The target was an NADP-dependent oxidoreductase domain-containing protein from a flowering plant: MMAVRNELQIPLVKLGNQGLEVSKLGFGCMILSGMYNSPLLDEDGIAVIKYAFSKGITFFHTSDVYGPHTNEILLGKALKQLPREKIQIATKFGIEKVEFPHMQVNGSPKYVRSCCEASLKHLDVQYIDLYYQHRVDTKVPIEETVGELKKLEEEGKVKYIGLSDASLDTIRRAHAVHPVTALQMEWSLWSPEIEDEIIPLCRELGIGIVPYSPLGRGFLVGKGAVENLAANSVLVHISPVFCVIHL

The starting binder was a nanobody, numbered here sequentially along its chain: QVQLQESGGGLVQAGSSLRLACAATGSIFGLPMMGWYRQAPGKQRGMVAIILAGDFRVYADSVKGRFTISRDNAKNTVYLQMNSLKPEDTATYYCHAVEARGRNGVGEIIDYWGQGTQVTVSS

Here is the predicted structure of the unmutated complex.
């Protein structure tokens, strides 16, 4: 006899054409773990994640470099209190060391596998829904990196793969090895030139796009930003996804 | 650099309302997170309310339904409306803001804190 009373619903959308469904708004978890002794305790971060879920967000983004590792651990603690099957977890590998503003990247198959195993342990989950290469390592052919990701998918450790900030050539070569489900791109890089190249490729290959904003600028999940992406992008028709600005 | 200044604290009786304000010297538009924390003597500083980019608001269970966080970007100010105050709400209240630098989650997160404003709720 109890009526459903969700007055604010975030619709589920397809991200890419591989079968992944996510909430139209995602939550970027980075802000929950400060690099300079963030004031958030674990219980506060858990409360934020549970609140986001209660508002219809099912798509949560983290990375092994956040913290490092402690952000994945925090999300894992929150997942223990939430229905795992209704949540899509995205995490990332490939940044081996950060000494801001510098970073060292590693795309070798051995490193990819060790990162995946570590992330599964940190999240305390049996599988990752969407696994991104955070930064492409140009010293390793992308076919080798994606080849290992394919093996991890075949083992049931990851369900879908993605790339962050990859070139057109890299996207094509990666997709030829194993379907790329999503591309994460910086919002400030949207331009007519990128729209003329990235959007047609993603439409051709069935790749969803997850825009993000630079740190400290905020990705405004506001009317103007969302409407502009939807109105002027074929991605709305393929599987538009917005990353909640969490910065 | 962002600098934060709280105001609006004071001594009130239980059941009263107060409105705290946190004025910032820099633009708060687009900052990923701002919030209010409180600390009673001998206790850890605890989250009261936070407001995320996109006006996504989160509250501590102890204040949910009684406190409301908001912000006015034109005035560079974050507010905490505190209704139905209880003696347990007695604490120093701190404004907090976060600035993130770098790209795609790689970089620095910088915390900014105000000096605090005292709220005392007598029974």
């Amino acid at each position: 006899m109890m009526a459903v009373r969700n007055e604010l619903q975030i619709p589920l959308v397809k991200l890419g054409n591989q079968g992944l469904e996510v909430s139209k708004l995602g939550f970027g978890c980075m802000i929950l773990s400060g690099m300079y002794n963030s004031p958030l305790l674990d219980e506060d971060g858990i409360a934020v994640i549970k609140y986001a879920f209660s508002k219809g967000i099912t798509f949560f983004h983290t990375s092994d470099v956040y913290g490092p590792h402690t952000n994945e651990i925090l999300l894992g603690k929150a997942l223990k209190q939430l229905p795992r099957e209704k949540i899509q977890i995205a995490t990332k590998f490939g940044i081996e060391k950060v000494e801001f503003p510098h970073m060292q990247v590693n795309g070798s198959p051995k490193y990819v596998r060790s990162c995946c195993e570590a992330s599964l342990k940190h999240l305390d989950v049996q599988y990752i829904d969407l696994y991104y290469q955070h930064r492409v390592d140009t010293k390793v052919p992308i076919e080798e990196t994606v080849g290992e990701l394919k093996k991890l998918e075949e083992e049931g450790k990851v369900k879908y793969i993605g790339l962050s900030d990859a070139s057109l050539d890299t996207i094509r070569r990666a997709h030829a090895v194993h379907p790329v489900t999503a591309l994460q791109m910086e919002w400030s890089l949207w331009s007519p030139e990128i729209e003329d190249e990235i959007i047609p490729l993603c439409r051709e290959l069935g790749i969803g796009i997850v825009p993000y904003s630079p740190l400290g600028r905020g990705f405004l999940v506001g009317k103007g930003a969302v409407e502009n992406l939807a109105a002027n992008s074929v991605l709305v028709h393929i599987s538009p996804v917005f990353c909640v600005i969490h910065l | 650099q962002v600098q934060l200044q709280e105001s609006g604290g004071g001594l009130v009786q239980a059941g009263s309302s107060l409105r705290l304000a946190c004025a910032a010297t820099g633009s708060i538009f687009g900052l990923p997170m701002m919030g209010w924390y409180r600390q009673a003597p001998g206790k850890q500083r605890g989250m009261v309310a936070i407001i995320l980019a996109g006006d996504f608001r989160v509250y501590a269970d102890s204040v949910k339904g009684r406190f409301t966080i908001s912000r006015d970007n034109a005035k560079n100010t974050v507010y905490l409306q505190m209704n139905s105050l209880k003696p347990e709400d007695t604490a120093t209240y701190y404004c907090h803001a976060v600035e993130a630098r770098g790209r795609n989650g790689v970089g620095e997160i910088i915390d900014y804190w105000g000096q605090g404003t005292q709220v005392t709720v007598s029974s």

The site had three main parts. The binder's CDR3 reached into a polar pocket, where N104 hydrogen-bonded to target H134 and S164, and R103 formed salt bridges with target D165 and E186 while lying near the like-charged R135. In CDR1, P32 and M33 rested on target I31. In CDR2, F56 and V58 lay along the target helix bearing V48, Y51 and K55.

The structures were modelled rather than measured, so every effect on binding is a prediction. Each round changed the best design so far, the incumbent.

## Round 1

Introducing V58→A + G105→E + V106→I lowered the predicted affinity. V58 had rested against target V48 and Y51, G105 had grazed M30 and Y66, and V106 had met V98 and M103. The variant could not be placed reliably. Alanine offers the helix less surface and glutamate needs far more room than glycine, but neither could be singled out.

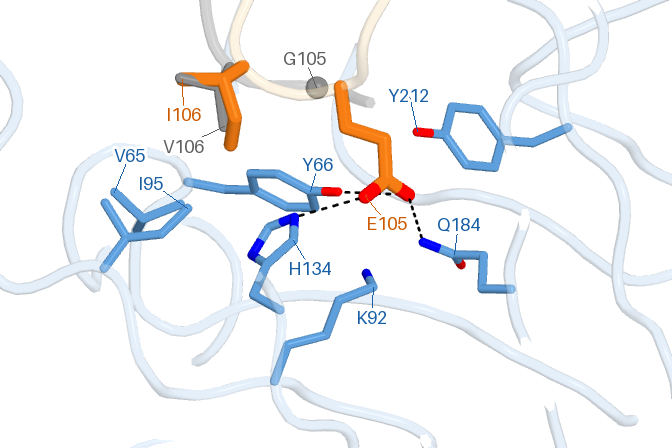
G105→E and V106→I near target Y66, I95 and H134, with old side chains gray, new ones orange and target residues blue. Dashes in these pictures mark polar contacts in a single prediction; the discussion ignores those that don't recur across predictions.

## Round 2

The G30→S + I50→T + L52→D + G105→S variant was dropped, with far weaker predicted binding. All the original residues had made only glancing contacts, and the new binding position was uncertain. Placing aspartate where L52 had approached target F27 may have been costly, since a charge is poorly accommodated in greasy surroundings.

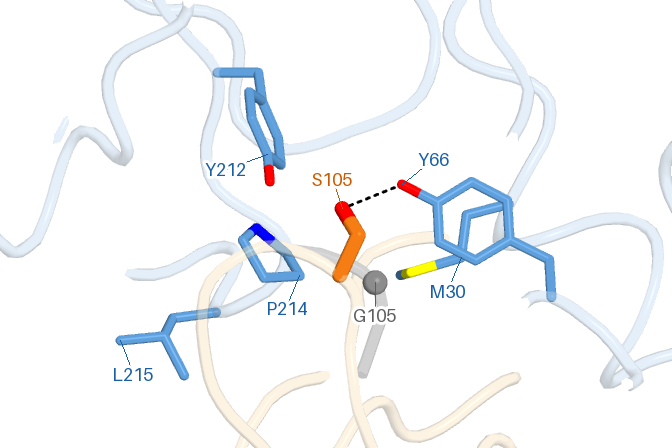
G105→S near target M30, Y66 and Y212.

## Round 3

G30→D + L31→I + G102→S + N104→P was classed as reducing predicted affinity. No dependable complex emerged. Of the replaced residues, only N104 had been firmly engaged, bonding to target H134 and S164 and lying against Y212. Proline has neither its side-chain amide nor a backbone NH, making that substitution a plausible suspect.

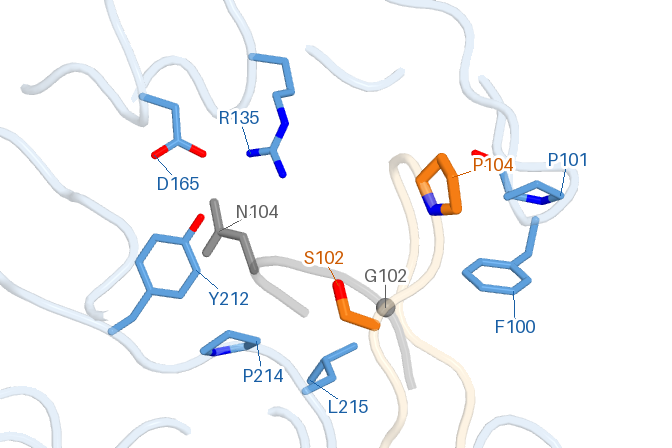
N104→P and G102→S near target R135, Y212 and P214, with the variant laid onto the earlier pose.

## Round 4

G30→N + A100→M + G102→S left the modelled complex about as stable as before. N30 stayed peripheral, M100 traded alanine's contact with target L215 for M30 and I31, and S102 settled against P214. As the binder shifted, N104 gained a backbone hydrogen bond to target R135 but left Y212. The exchanges apparently balanced, and the starting design stayed.

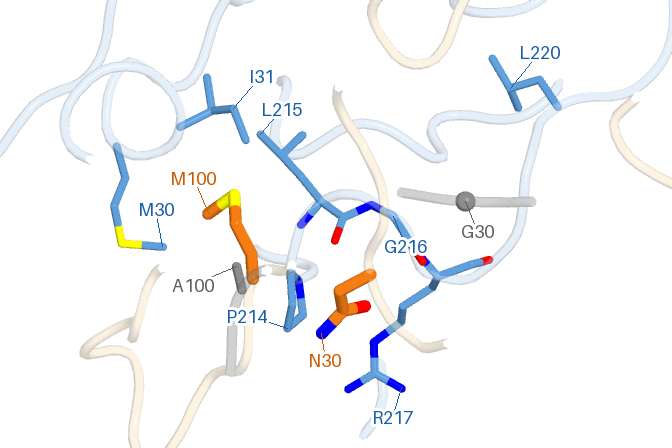
A100→M and G30→N near target M30, I31, L215 and R217.

## Round 5

According to the model, R103→D + G105→S + E108→I increased binding. Aspartate gave up arginine's salt bridges to target D165 and E186, but turned the repulsion from R135 into a salt bridge. S105 also hydrogen-bonded to R135 and leaned on H134, while I108 found target F100, a hydrophobic contact that glutamate had lacked.

N104 bonded to R135 too, although I109 lost target M30. Better matching of that arginine was a likely contributor, but the credit belonged to the set, which was carried forward.

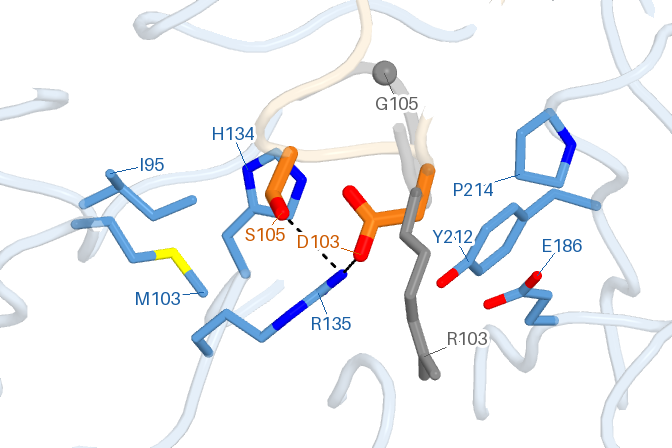
R103→D and G105→S near target H134, R135 and E186.

## Round 6

Introducing D103→Y alone sharply decreased the predicted affinity. The salt bridge to target R135 disappeared, and tyrosine only skimmed P214. The binder moved, with N104 losing hydrogen bonds to target Y66, H134 and Q184, and new contacts from N104 and S105 did not compensate. A bulky, neutral ring seemed a poor replacement for a small acid here.

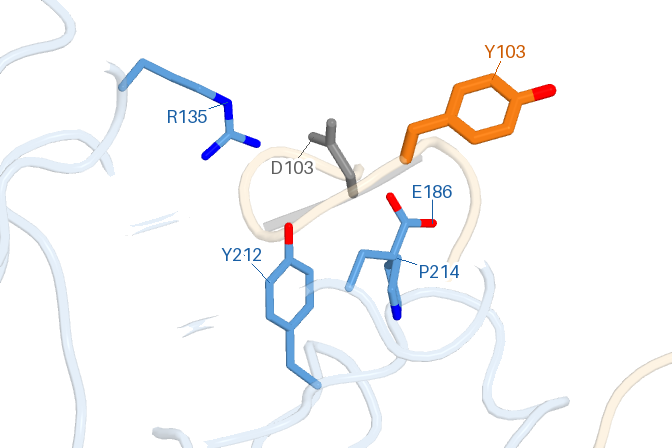
D103→Y near target R135, E186 and P214.

## Round 7

The V58→Q + G102→L + N104→I + I110→V variant was predicted to bind far worse and had no trustworthy placement. N104 had been hydrogen-bonding to target Y66, H134, R135 and Q184, and isoleucine's side chain cannot make such bonds. Making position 58 polar beside target Y51, or crowding position 102 near P214, could also have hurt.

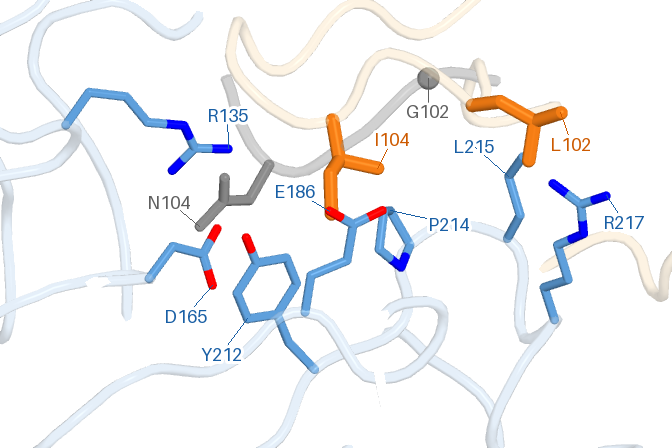
N104→I and G102→L near target R135, Y212 and P214.

## Round 8

F29→E + V106→S + I109→R came out neutral for predicted affinity. R109 kept isoleucine's contact with target I31, added a hydrogen bond to its backbone and reached G34. However, S106 loosened valine's hold on target M103, and D103 came near the like-charged D165. The previously unengaged position 29 only brushed target L215 and R217. Gains may have cancelled losses, and nothing was kept.

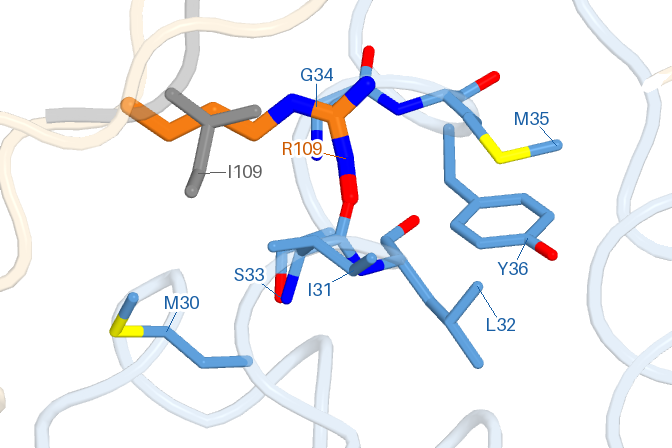
I109→R near target I31 and G34.

## Round 9

L52→Y + F56→V + N104→D + I109→L greatly destabilized the modelled complex, leaving its geometry unresolved. Valine removed the ring that had covered target Y51, A52, I57 and V241. Aspartate resembles N104 in shape but cannot donate side-chain hydrogen bonds, and it put another negative charge beside D103. Either could have mattered, as could the other substitutions.

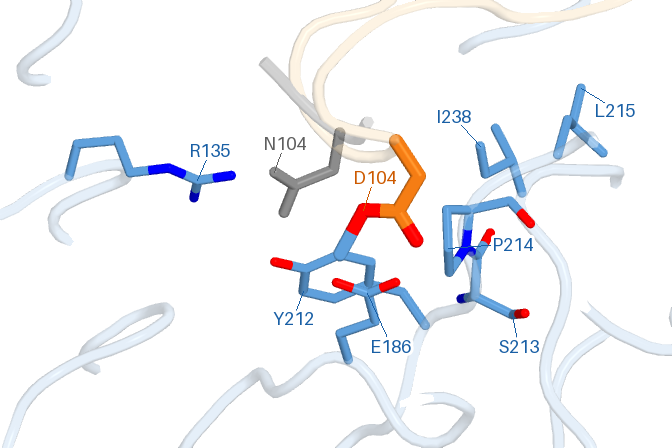
N104→D near target R135, E186 and Y212.

## Round 10

In the model, D103→E + S105→D + I108→F + I109→V left binding essentially unaffected. The binder shifted, and the longer E103 lost the salt bridge to target R135. D105 took it over, also bonding to Y66, H134 and Q184 as N104 lost its bonds to Y66, H134 and R135. F108 added target M35 to F100, and V109 added G34 to I31.

The incumbent stayed, but the exchange suggested that the pocket's partners could come from different loop positions.

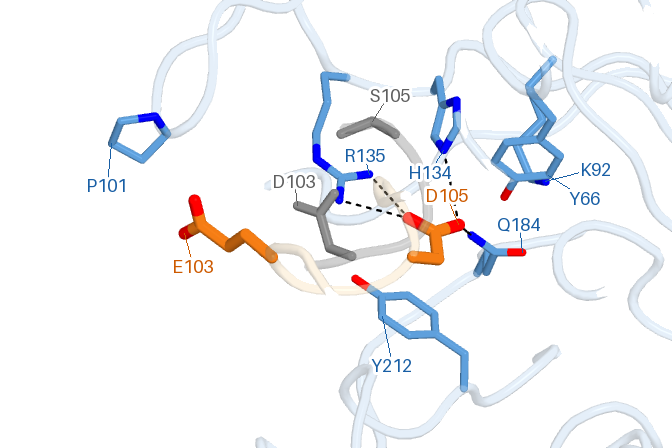
S105→D and D103→E near target Y66, H134 and R135, with the old binder laid onto the new pose.

## Round 11

Introducing P32→S + D103→E + G107→T caused a large drop in predicted affinity. In a shifted pose, S32 left target I31 and bonded to the backbone of L215, while T107 pressed against M30. E103 lay against target F100, and this time no new acid took over the R135 salt bridge. F56 also lost target V241, and N104 its backbone bonds to Y66 and H134. Fresh CDR1 contacts apparently could not cover these losses.

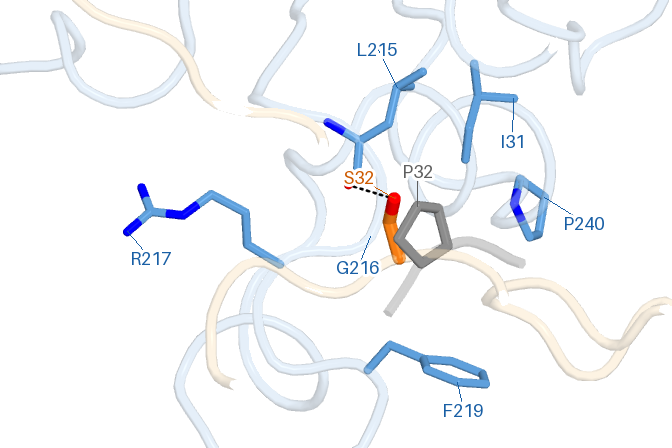
P32→S near target I31, L215 and G216.

## Round 12

The V106→L variant was a keeper, with better predicted binding. Leucine touched target M103 just as valine had, so that contact alone did not explain the gain. Nearby, S105 gained a backbone hydrogen bond to target H134 and contact with Y212, and N104 reached M30. Backbone bonds from N104 to Y66 and H134, and from R57 to Y51, were lost. The longer side chain may have seated the loop more favorably.

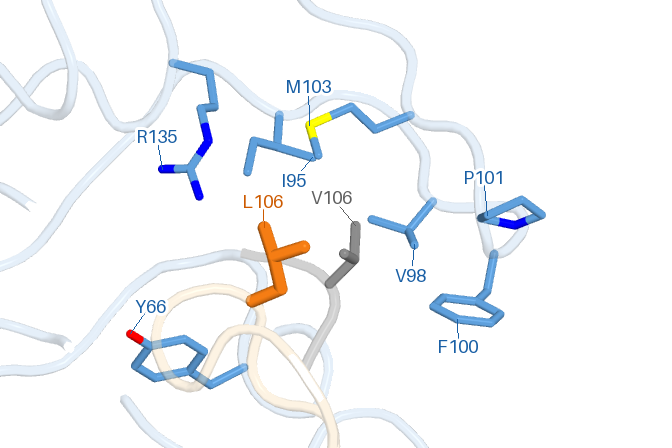
V106→L near target I95, V98 and M103.

## Round 13

P32→A + R57→L + G102→M + D103→M fell in the affinity-reducing class of predictions. L57 made a backbone bond to target Y51, and M102 reached E186 and P214. But the binder moved, A32 largely lost proline's contacts with target I31 and S239, and methionine at 103 exchanged the R135 salt bridge for F100. S105 lost its bond to target H134 and now bonded to R135 through its backbone instead. Removing the acid was again a plausible cost.

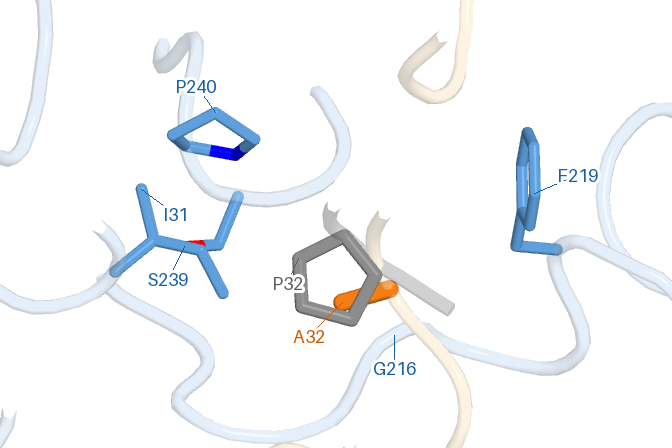
P32→A near target I31, F219 and S239.

## Round 14

F56→W made no appreciable difference to the complex's computed stability. Tryptophan retained phenylalanine's contacts with target Y51, A52, I57 and V241 and added K55, while V58 lost target V48 and N104 lost M30. The larger ring fitted without a net benefit, and the incumbent stood.

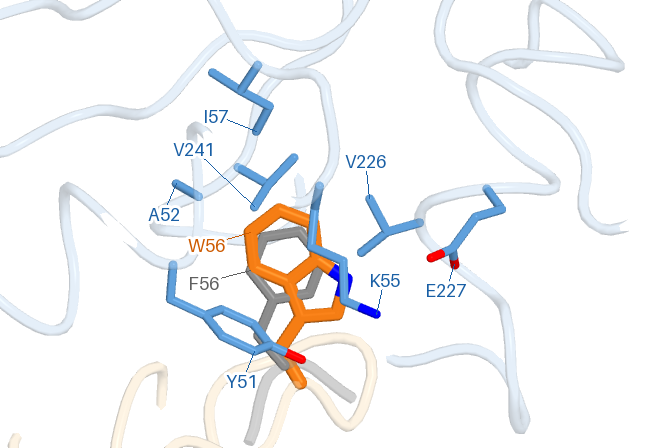
F56→W near target Y51, K55 and V241.

## Round 15

According to the model, P32→A + F56→W + R57→G + I108→L strengthened binding, and the set was adopted. A32 preserved contact with target I31 and S239, while W56 gained K55 and V226 and lost A52. G57, like arginine, only grazed target Y51. L108 gave up target Y36 and F100, merely brushing M35.

Elsewhere, the binder's F29 met target V221, and its M34 and I51 met F219. Since tryptophan alone had been neutral, the gain probably required its companions, perhaps through flexibility at G57 letting the surfaces close together.

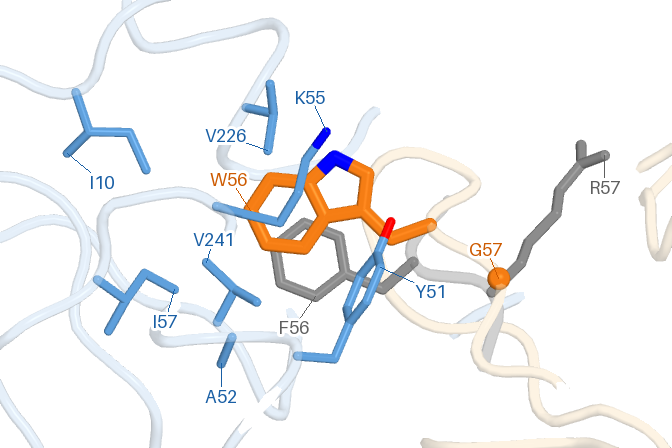
F56→W and R57→G near target Y51, K55, V226 and V241.

## What this target wants

The best design came from round 15 and carried P32→A + F56→W + R57→G + R103→D + G105→S + V106→L + E108→L. Its interface was modelled with confidence, and it was predicted to bind far better than the start.

Final sequence: QVQLQESGGGLVQAGSSLRLACAATGSIFGLAMMGWYRQAPGKQRGMVAIILAGDWGVYADSVKGRFTISRDNAKNTVYLQMNSLKPEDTATYYCHAVEARGDNSLGLIIDYWGQGTQVTVSS

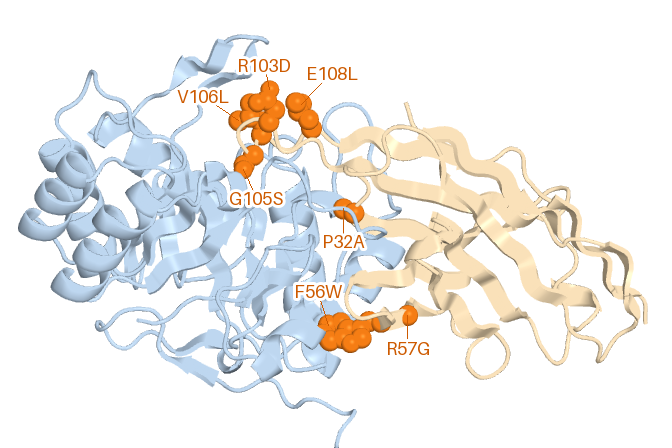
The final complex, with the target pale blue, the binder pale orange and side chains that differ from the start as orange spheres.

The predictions favor broad hydrophobic coverage: an aromatic at binder position 56 against target Y51 and V241, valine at 58 on the same helix, and nonpolar residues at 32, 33 and 109 around target I31, though a design with arginine at 109 held level. In the final model, M34, I51, R71 and V78 surrounded target F219, and CDR1 made backbone bonds to G218 and F219. Target P39 met H96, V98, I109 and D111.

In CDR3, the predictions favor leucine at 106 against target M103, the only gain isolated to one substitution, and a small polar residue at 105 beside H134 and Y212. They also favor an acid near target R135 and asparagine at 104, although neither D103 nor N104 was among the final model's main contacts.

The clearest thing to avoid is tyrosine at 103. More tentatively, because these came in combinations, the predictions disfavor removing that acid without supplying another, replacing N104, shrinking the ring at 56, and substituting L52 or V58.